Researcher: The target is a VRR-NUC domain-containing protein from Enterococcus, and the binder is a nanobody.

Target sequence: MILEKDVESYFKKQIEKKGAWCPKWESPGTRGVPDRLVFLPEGRITVVEMKRPKGGVVSKSQKKIAEKLRDLGHSVWHCYSKEEADWLINTFEEMGWLQ

Starting nanobody: DVQLQASGGGSVQAGGSLRLSCVASQNPFERFLLGWYRQVPGSQRERVALILGAHTSYAGSVEGRFTISRDNAKNSIYLQMNNLKPEDSAVYYCRASHGSEYWGQGTQVTVSS

Co-folded model of the target and the binder:
């Protein structure tokens, strides 16, 4: 059984090996922020919401925050598995966002 | 499964323009890495342009001349190719990726001197 924290720990470890910094995003007073900020080389920032592989659901507050971020031109990624973490990291590499 | 159909290729003289289209069988596009690649016989496919959410990336050889875009309502991505050069001649393939990857069948672009 793979938990959300297992996917989160894997994503953080793997992307930080590639030159990113992936701290937890905590925002007291604001519900539904994504779990992780991702600071990428050359001043790029994105956000990733971790979900458990089975039964993971995007809440109403998470949807509202994601919409706000997207309206400002930011991408919000969801990551349900280690396989999706690998895909996401490879995708950032293909975009030229990682070392 | 996503099925992709590429079109818009053709023959043009150097300095000309073409617009490639790629229609996808389903949405959503926002979470996909979408792009155009090209291939000359005997070579590996090379990246031309990518779009991911609101972000784009271009190969250096086409930057400033080519523009990738998408229209989510039409399930389509486009490649506007301006100031074409003979070295741009290739089969152009569209790609969509989210976990799995899907490729169009390709459309030929031929640029004459």
């Amino acid at each position: 059984m793979i938990l959300e924290k297992d996917v989160e720990s894997y994503f953080k470890k793997q992307i930080e090996k590639k030159g990113a910094w992936c701290p937890k995003w905590e925002s007291p007073g604001t519900r539904g922020v994504p779990d992780r900020l991702v600071f990428l080389p050359e001043g790029r920032i994105t956000v990733v919401e971790m979900k458990r592989p089975k039964g993971g659901v995007v809440s109403k507050s998470q949807k509202k925050i994601a919409e706000k971020l997207r309206d400002l031109g930011h991408s919000v990624w969801h990551c349900y598995s280690k396989e999706e973490a690998d895909w996401l990291i490879n995708t950032f590499e293909e975009m030229g966002w990682l070392q | 499964d996503v099925q992709l159909q590429a079109s818009g290729g053709g023959s043009v003289q150097a300095g000309g323009s073409l617009r490639l289209s790629c229609v996808a069988s389903q949405n959503p596009f926002e979470r996909f890495l979408l792009g155009w690649y090209r291939q000359v016989p005997g070579s590996q496919r090379e990246r031309v342009a990518l779009i991911l959410g609101a972000h784009t990336s271009y190969a250096g050889s086409v930057e400033g001349r080519f523009t990738i875009s998408r229209d989510n309502a039409k399930n389509s991505i486009y490649l506007q190719m301006n100031n074409l050069k003979p070295e741009d001649s290739a089969v152009y393939y569209c790609r969509a990726s989210h976990g799995s990857e899907y490729w169009g069948q390709g459309t030929q672009v031929t640029v004459s001197s």

What is the site like?

Modeller: None of these nanobodies has been made or assayed; structures and outcomes alike are predictions. Numbering is sequential along each chain, without an antibody scheme. The target offers a largely hydrophobic patch of W77, W87, T91, F92, M95 and W97, which the nanobody meets mainly with L33, L50 and L52. Beside it, target E94 pairs with nanobody Y37 and R95.

Researcher: Would the H55Y/S57D/H98Y/G99V mutant be predicted to bind more weakly than the starting design, or more strongly?

Modeller: More weakly, by prediction. In CDR3, Y98 and V99 reach target E84. In CDR2, however, D57 loses serine's hydrogen bond to the target's M95 backbone, and L52 slips off target F92 and W97. Those losses may outweigh the gains, though no single mutation can be blamed. The starting design remains the current lead.

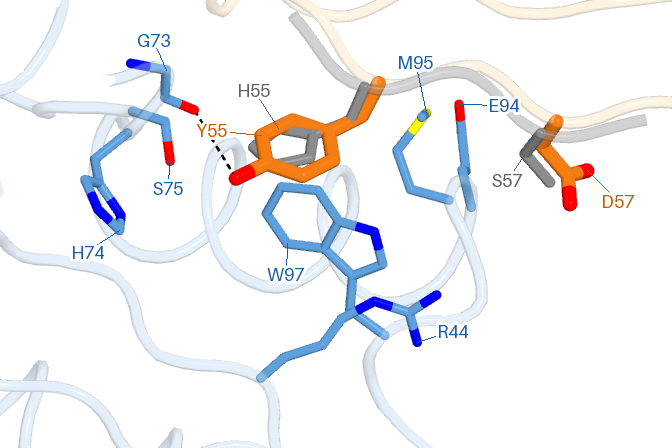
H55Y and S57D near target E94, M95 and W97, with old side chains gray, new ones orange and target residues blue. Only one of the repeated predictions is pictured each time, with dashes for its possible hydrogen bonds; the discussion ignores those that don't recur across predictions.

Researcher: Claim: L33S/L50Q/A54I/R95Y and the current lead have about equal predicted binding. True or false?

Modeller: False; the mutant is predicted to bind far worse, and cannot be placed reliably. It replaces two leucines lying against target E94 and M95 with polar residues, and removes the arginine paired with E94, plausibly stripping too much support from that helix.

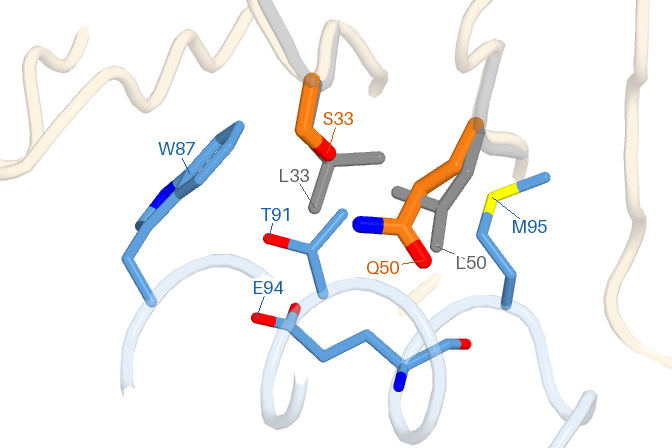
L33S and L50Q, overlaid on the earlier pose, near target T91, E94 and M95.

Researcher: Should I prioritize R31E when choosing which binders to make?

Modeller: Yes; predicted binding rises. This CDR1 arginine only grazes the target, whereas glutamate forms a salt bridge with target R70, rests against W77 and H78, and hydrogen-bonds to H78's side chain and backbone. An acid probably suits this basic corner better. Although nanobody L33 and S57 lose some contact with target M95, this mutant becomes the current lead.

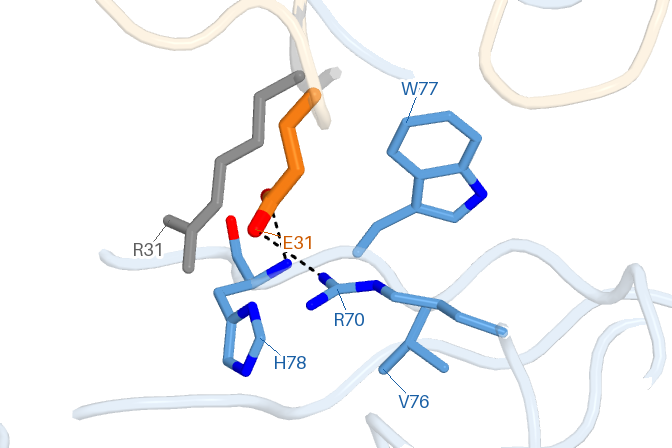
R31E with target R70, W77 and H78.

Researcher: Should I expect E30G to leave binding intact, or change it?

Modeller: Expect a change for the worse. In CDR1, E30 lies against target R70 and pairs with its charge, while glycine makes no lasting contact and may also loosen the loop. E30 stays.

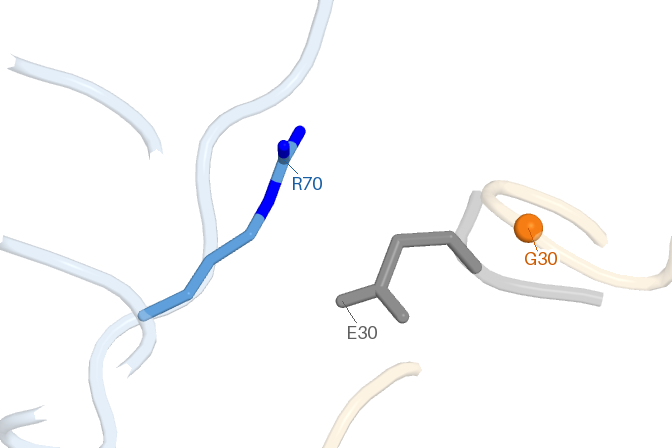
E30G beside target R70.

Researcher: Would L52K make predicted binding weaker or stronger?

Modeller: Far weaker, as modelled. L52 in CDR2 nestles among target W77, T91, F92, M95 and W97, and the lysine mutant has no dependable pose. Burying a charge among those mostly nonpolar side chains is probably too costly, so lysine is dropped.

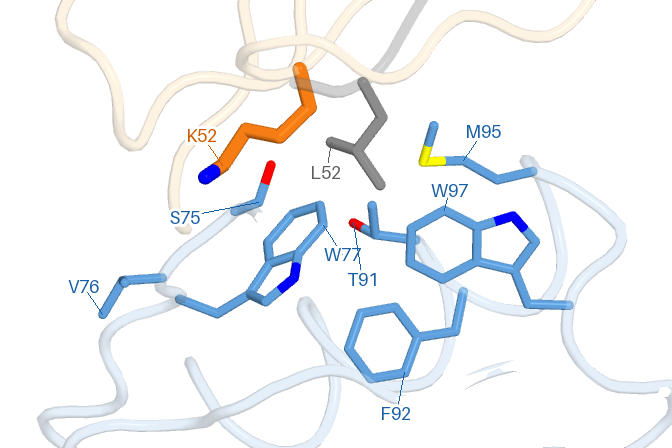
L52K among target W77, T91, F92, M95 and W97.

Researcher: Claim: L33I/A54S/S57R/G99N matches the current lead in predicted binding. True or false?

Modeller: False; computed binding is far worse. S54 and R57 gain hydrogen bonds to the target backbone at G73 and E94, and N99 gains one to target E84. Meanwhile, position 33 trades target E94 for M95, and L52 loses target F92. Extra hydrogen bonds may not compensate for disturbed packing, but the contacts hardly explain so large a drop. None of these mutations is kept.

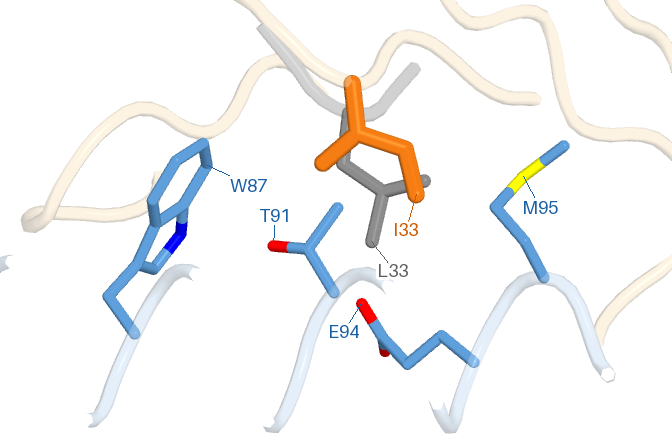
L33I near target W87, T91, E94 and M95.

Researcher: Does L52W deserve priority?

Modeller: Yes; predicted binding improves. Tryptophan keeps all of leucine's partners and also reaches target W87 and L88, suggesting that its broad ring fills the hydrophobic patch more completely. Nanobody H55 gains a hydrogen bond to target S75, while E31 gives up its salt bridge to target R70. L52W joins R31E in the current lead.

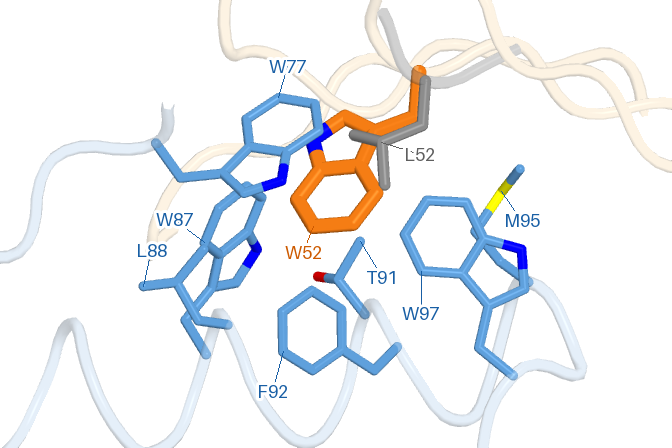
L52W among target W77, W87, L88, T91, F92, M95 and W97.

Researcher: Should I expect E30D/L50A/G53A/S57A to preserve binding, or change it?

Modeller: Expect a large change for the worse. With no trustworthy pose, the new contacts are unknown. The mutations shorten the acid paired with target R70, trim side chains touching target M95, and add a methyl near target S75 and W77. Any could contribute, and the current lead stands.

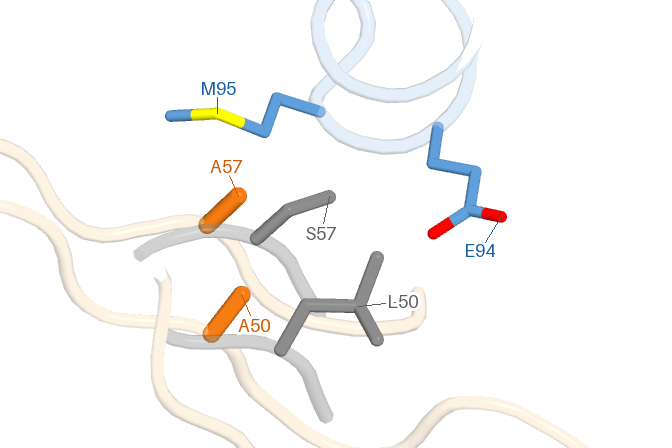
L50A and S57A beside target E94 and M95.

Researcher: Would the G53D mutant be predicted to bind more weakly or more strongly?

Modeller: Probably neither; the predictions are roughly equal. Glycine in CDR2 only brushes target S75 and W77, while aspartate sits against both and hydrogen-bonds to S75. Nanobody E31 loses its packing against target H78, which may offset that gain. The current lead is unchanged.

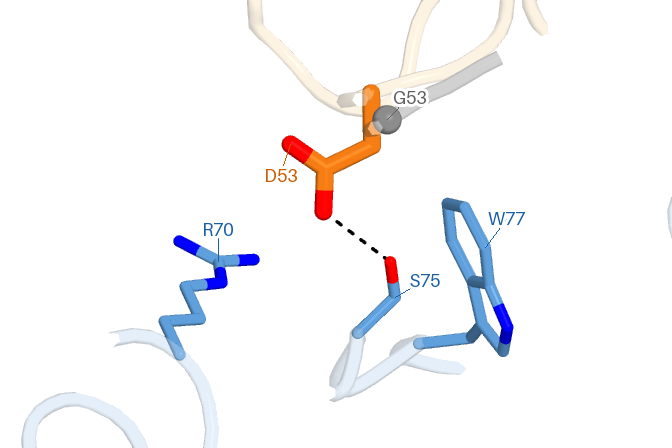
G53D near target R70, S75 and W77.

Researcher: Claim: L33H leaves predicted binding about equal. True or false?

Modeller: False; predicted binding falls sharply. L33 in CDR1 rests on target T91, and the histidine mutant finds no convincing placement. A rigid, polar ring probably fits poorly where leucine meets the helix, so L33 stays.

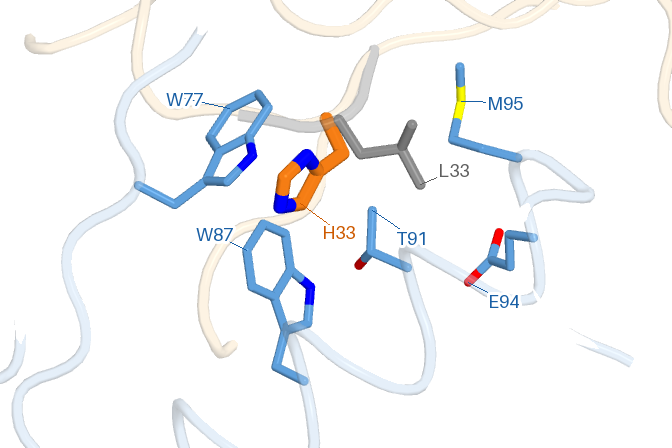
L33H, overlaid on the earlier pose, near target W87, T91, E94 and M95.

Researcher: Should I prioritize R95S?

Modeller: No, deprioritize it; modelled binding falls. This CDR3 arginine forms a salt bridge with target E94, whereas serine has no steady partner. The cost could come from losing either the charge or the side chain's bulk. R95 is retained.

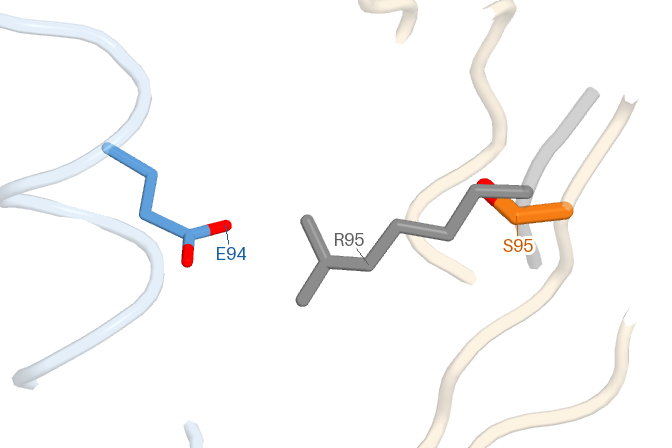
R95S beside target E94.

Researcher: Should I expect G53D/A54R/H98Y/G99V to leave binding intact, or change it?

Modeller: Expect a change for the better. In CDR2, D53 hydrogen-bonds to target S75. Where alanine scarcely reaches the target, R54 lies along R70, G73 and H74, hydrogen-bonding to the backbones of the first two. In CDR3, Y98 keeps histidine's contact with target W87 and adds a hydrogen bond to target E84, which V99 also touches. Nanobody E31 loses some contact with target W77 and H78.

Widening the interface on both sides may explain the gain, but the credit belongs to the set: G53D alone is neutral, and H98Y/G99V also appears in an earlier mutant that fares worse. All four enter the current lead.

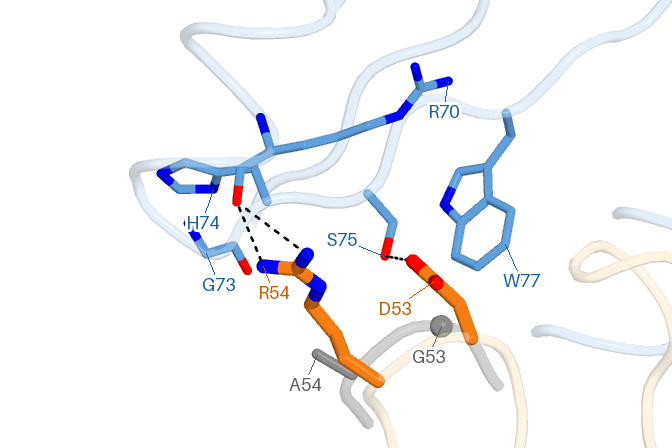
A54R and G53D with target R70, G73, H74, S75 and W77.

Researcher: Would D53Q weaken or strengthen predicted binding?

Modeller: Weaken it, according to the prediction. Glutamine keeps both the hydrogen bond to target S75 and the packing against W77, so the contacts do not explain the loss. Since glycine and aspartate perform alike earlier, the longer side chain may be harder to accommodate. D53 stays.

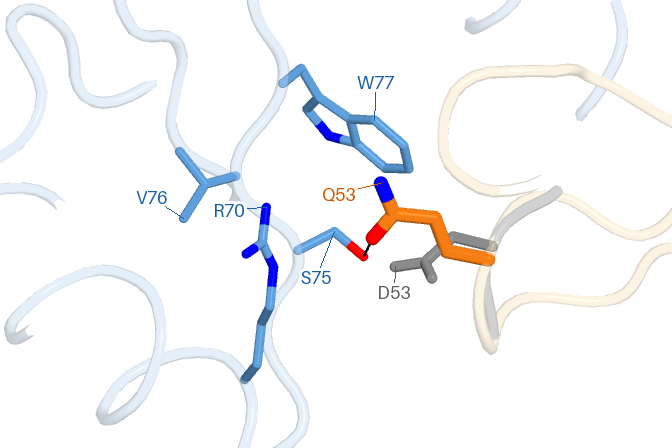
D53Q near target R70, S75 and W77.

Researcher: Claim: L33K/S57T/R95F/S97K and the current lead are predicted to bind about equally. True or false?

Modeller: False; the mutant is predicted to bind far worse, and its pose is uncertain. Lysines replace the leucine against target T91 and E94 and the serine hydrogen-bonded to target W87, while the arginine paired with E94 disappears. New charges beside the hydrophobic patch are a plausible cause, though not an isolated one. The set is discarded.

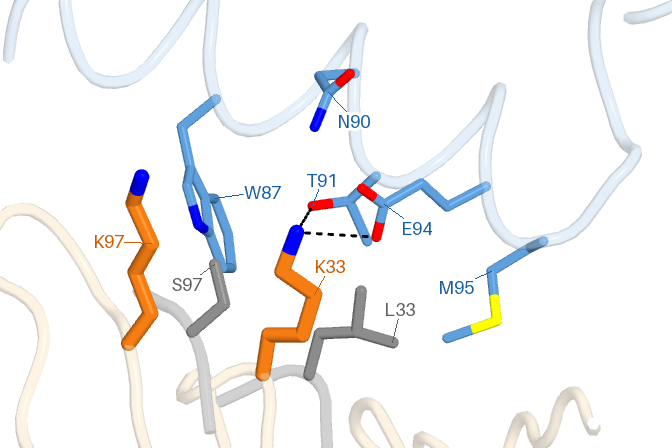
L33K and S97K near target W87, T91, E94 and M95.

Researcher: Is Y98K one to prioritize?

Modeller: There is no particular reason to; predicted binding is about the same. Lysine loses tyrosine's hydrogen bond to target E84 but still leans on target W87, presumably through its hydrocarbon stem. That hydrogen bond therefore looks dispensable. The current lead keeps Y98.

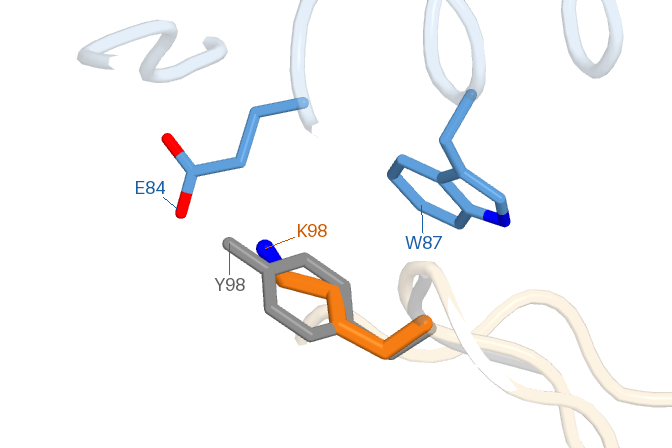
Y98K with target E84 and W87.

Researcher: Should I expect R95L to preserve binding, or alter it?

Modeller: Expect it to stay about intact. The salt bridge to target E94 vanishes, leucine makes no persistent target contact, and nanobody L33 also loses touch with E94. Serine loses the same bridge and fares worse, so bulk may matter more than charge here, although the two mutants come from different leads. R95 stays.

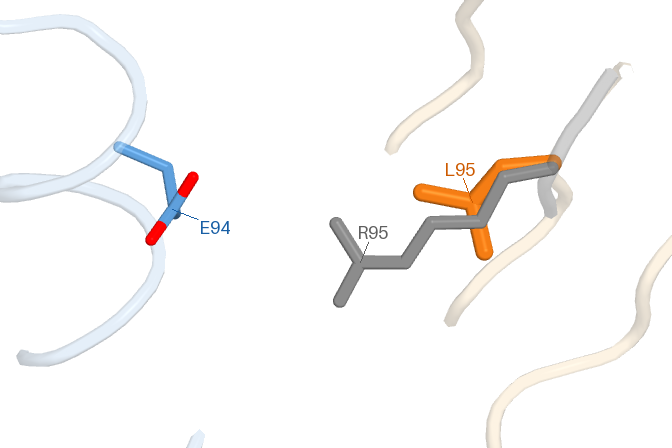
R95L beside target E94.

Researcher: Would R54I give weaker or stronger predicted binding?

Modeller: Probably neither; computed binding is roughly equal. Isoleucine gives up arginine's hydrogen bonds to the target backbone and its contact with H74, but still covers R70 and G73. Nanobody D53 gains a salt bridge to target R70 and packing against S75, which may compensate. R54 is kept.

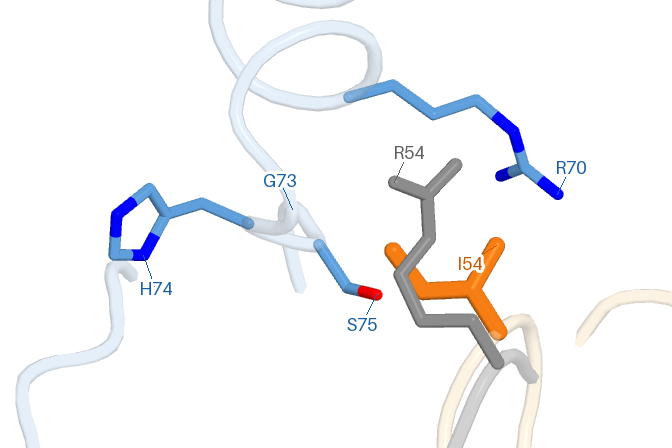
R54I with target R70, G73, H74 and S75.

Researcher: Which design comes out best overall?

Modeller: The one carrying R31E/L52W/G53D/A54R/H98Y/G99V. It is predicted to bind far better than the starting nanobody, with a confidently modelled interface.

Its sequence: DVQLQASGGGSVQAGGSLRLSCVASQNPFEEFLLGWYRQVPGSQRERVALIWDRHTSYAGSVEGRFTISRDNAKNSIYLQMNNLKPEDSAVYYCRASYVSEYWGQGTQVTVSS

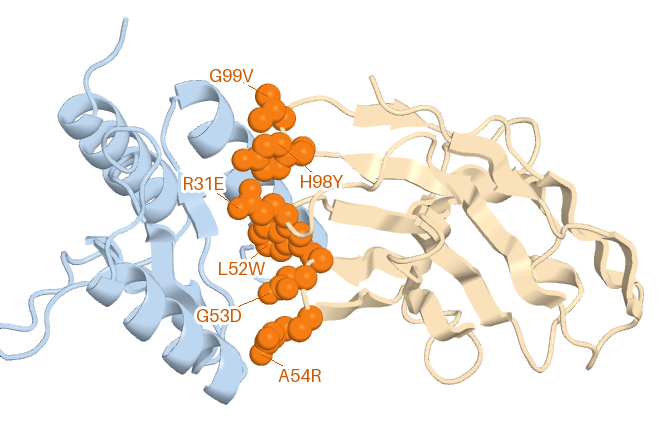
The whole final complex, with the target pale blue, the nanobody pale orange and side chains that differ from the start as orange spheres.

Researcher: What does this target want from a binder?

Modeller: The predictions favor a hydrophobic centre: tryptophan at nanobody position 52, spanning the target's aromatic patch, with leucines at 33 and 50 against the target helix bearing T91, E94 and M95. They also favor glutamates at 30 and 31, near target R70 and H78.

Around that centre, they favor nanobody D53, R54, Y98 and V99 as a group, reaching the target from R70 to W77 on one side and at E84 and W87 on the other. Position 54 also accepts isoleucine and 98 accepts lysine, each keeping some packing. Position 95 accepts arginine or leucine. Nanobody Y37 and S97 supply hydrogen bonds to target E94 and W87, though their individual worth is unknown.

The predictions argue against lysine at 52, histidine at 33, glycine at 30, glutamine at 53 and serine at 95, and suggest caution about adding hydrogen bonds at the rim when the central packing suffers.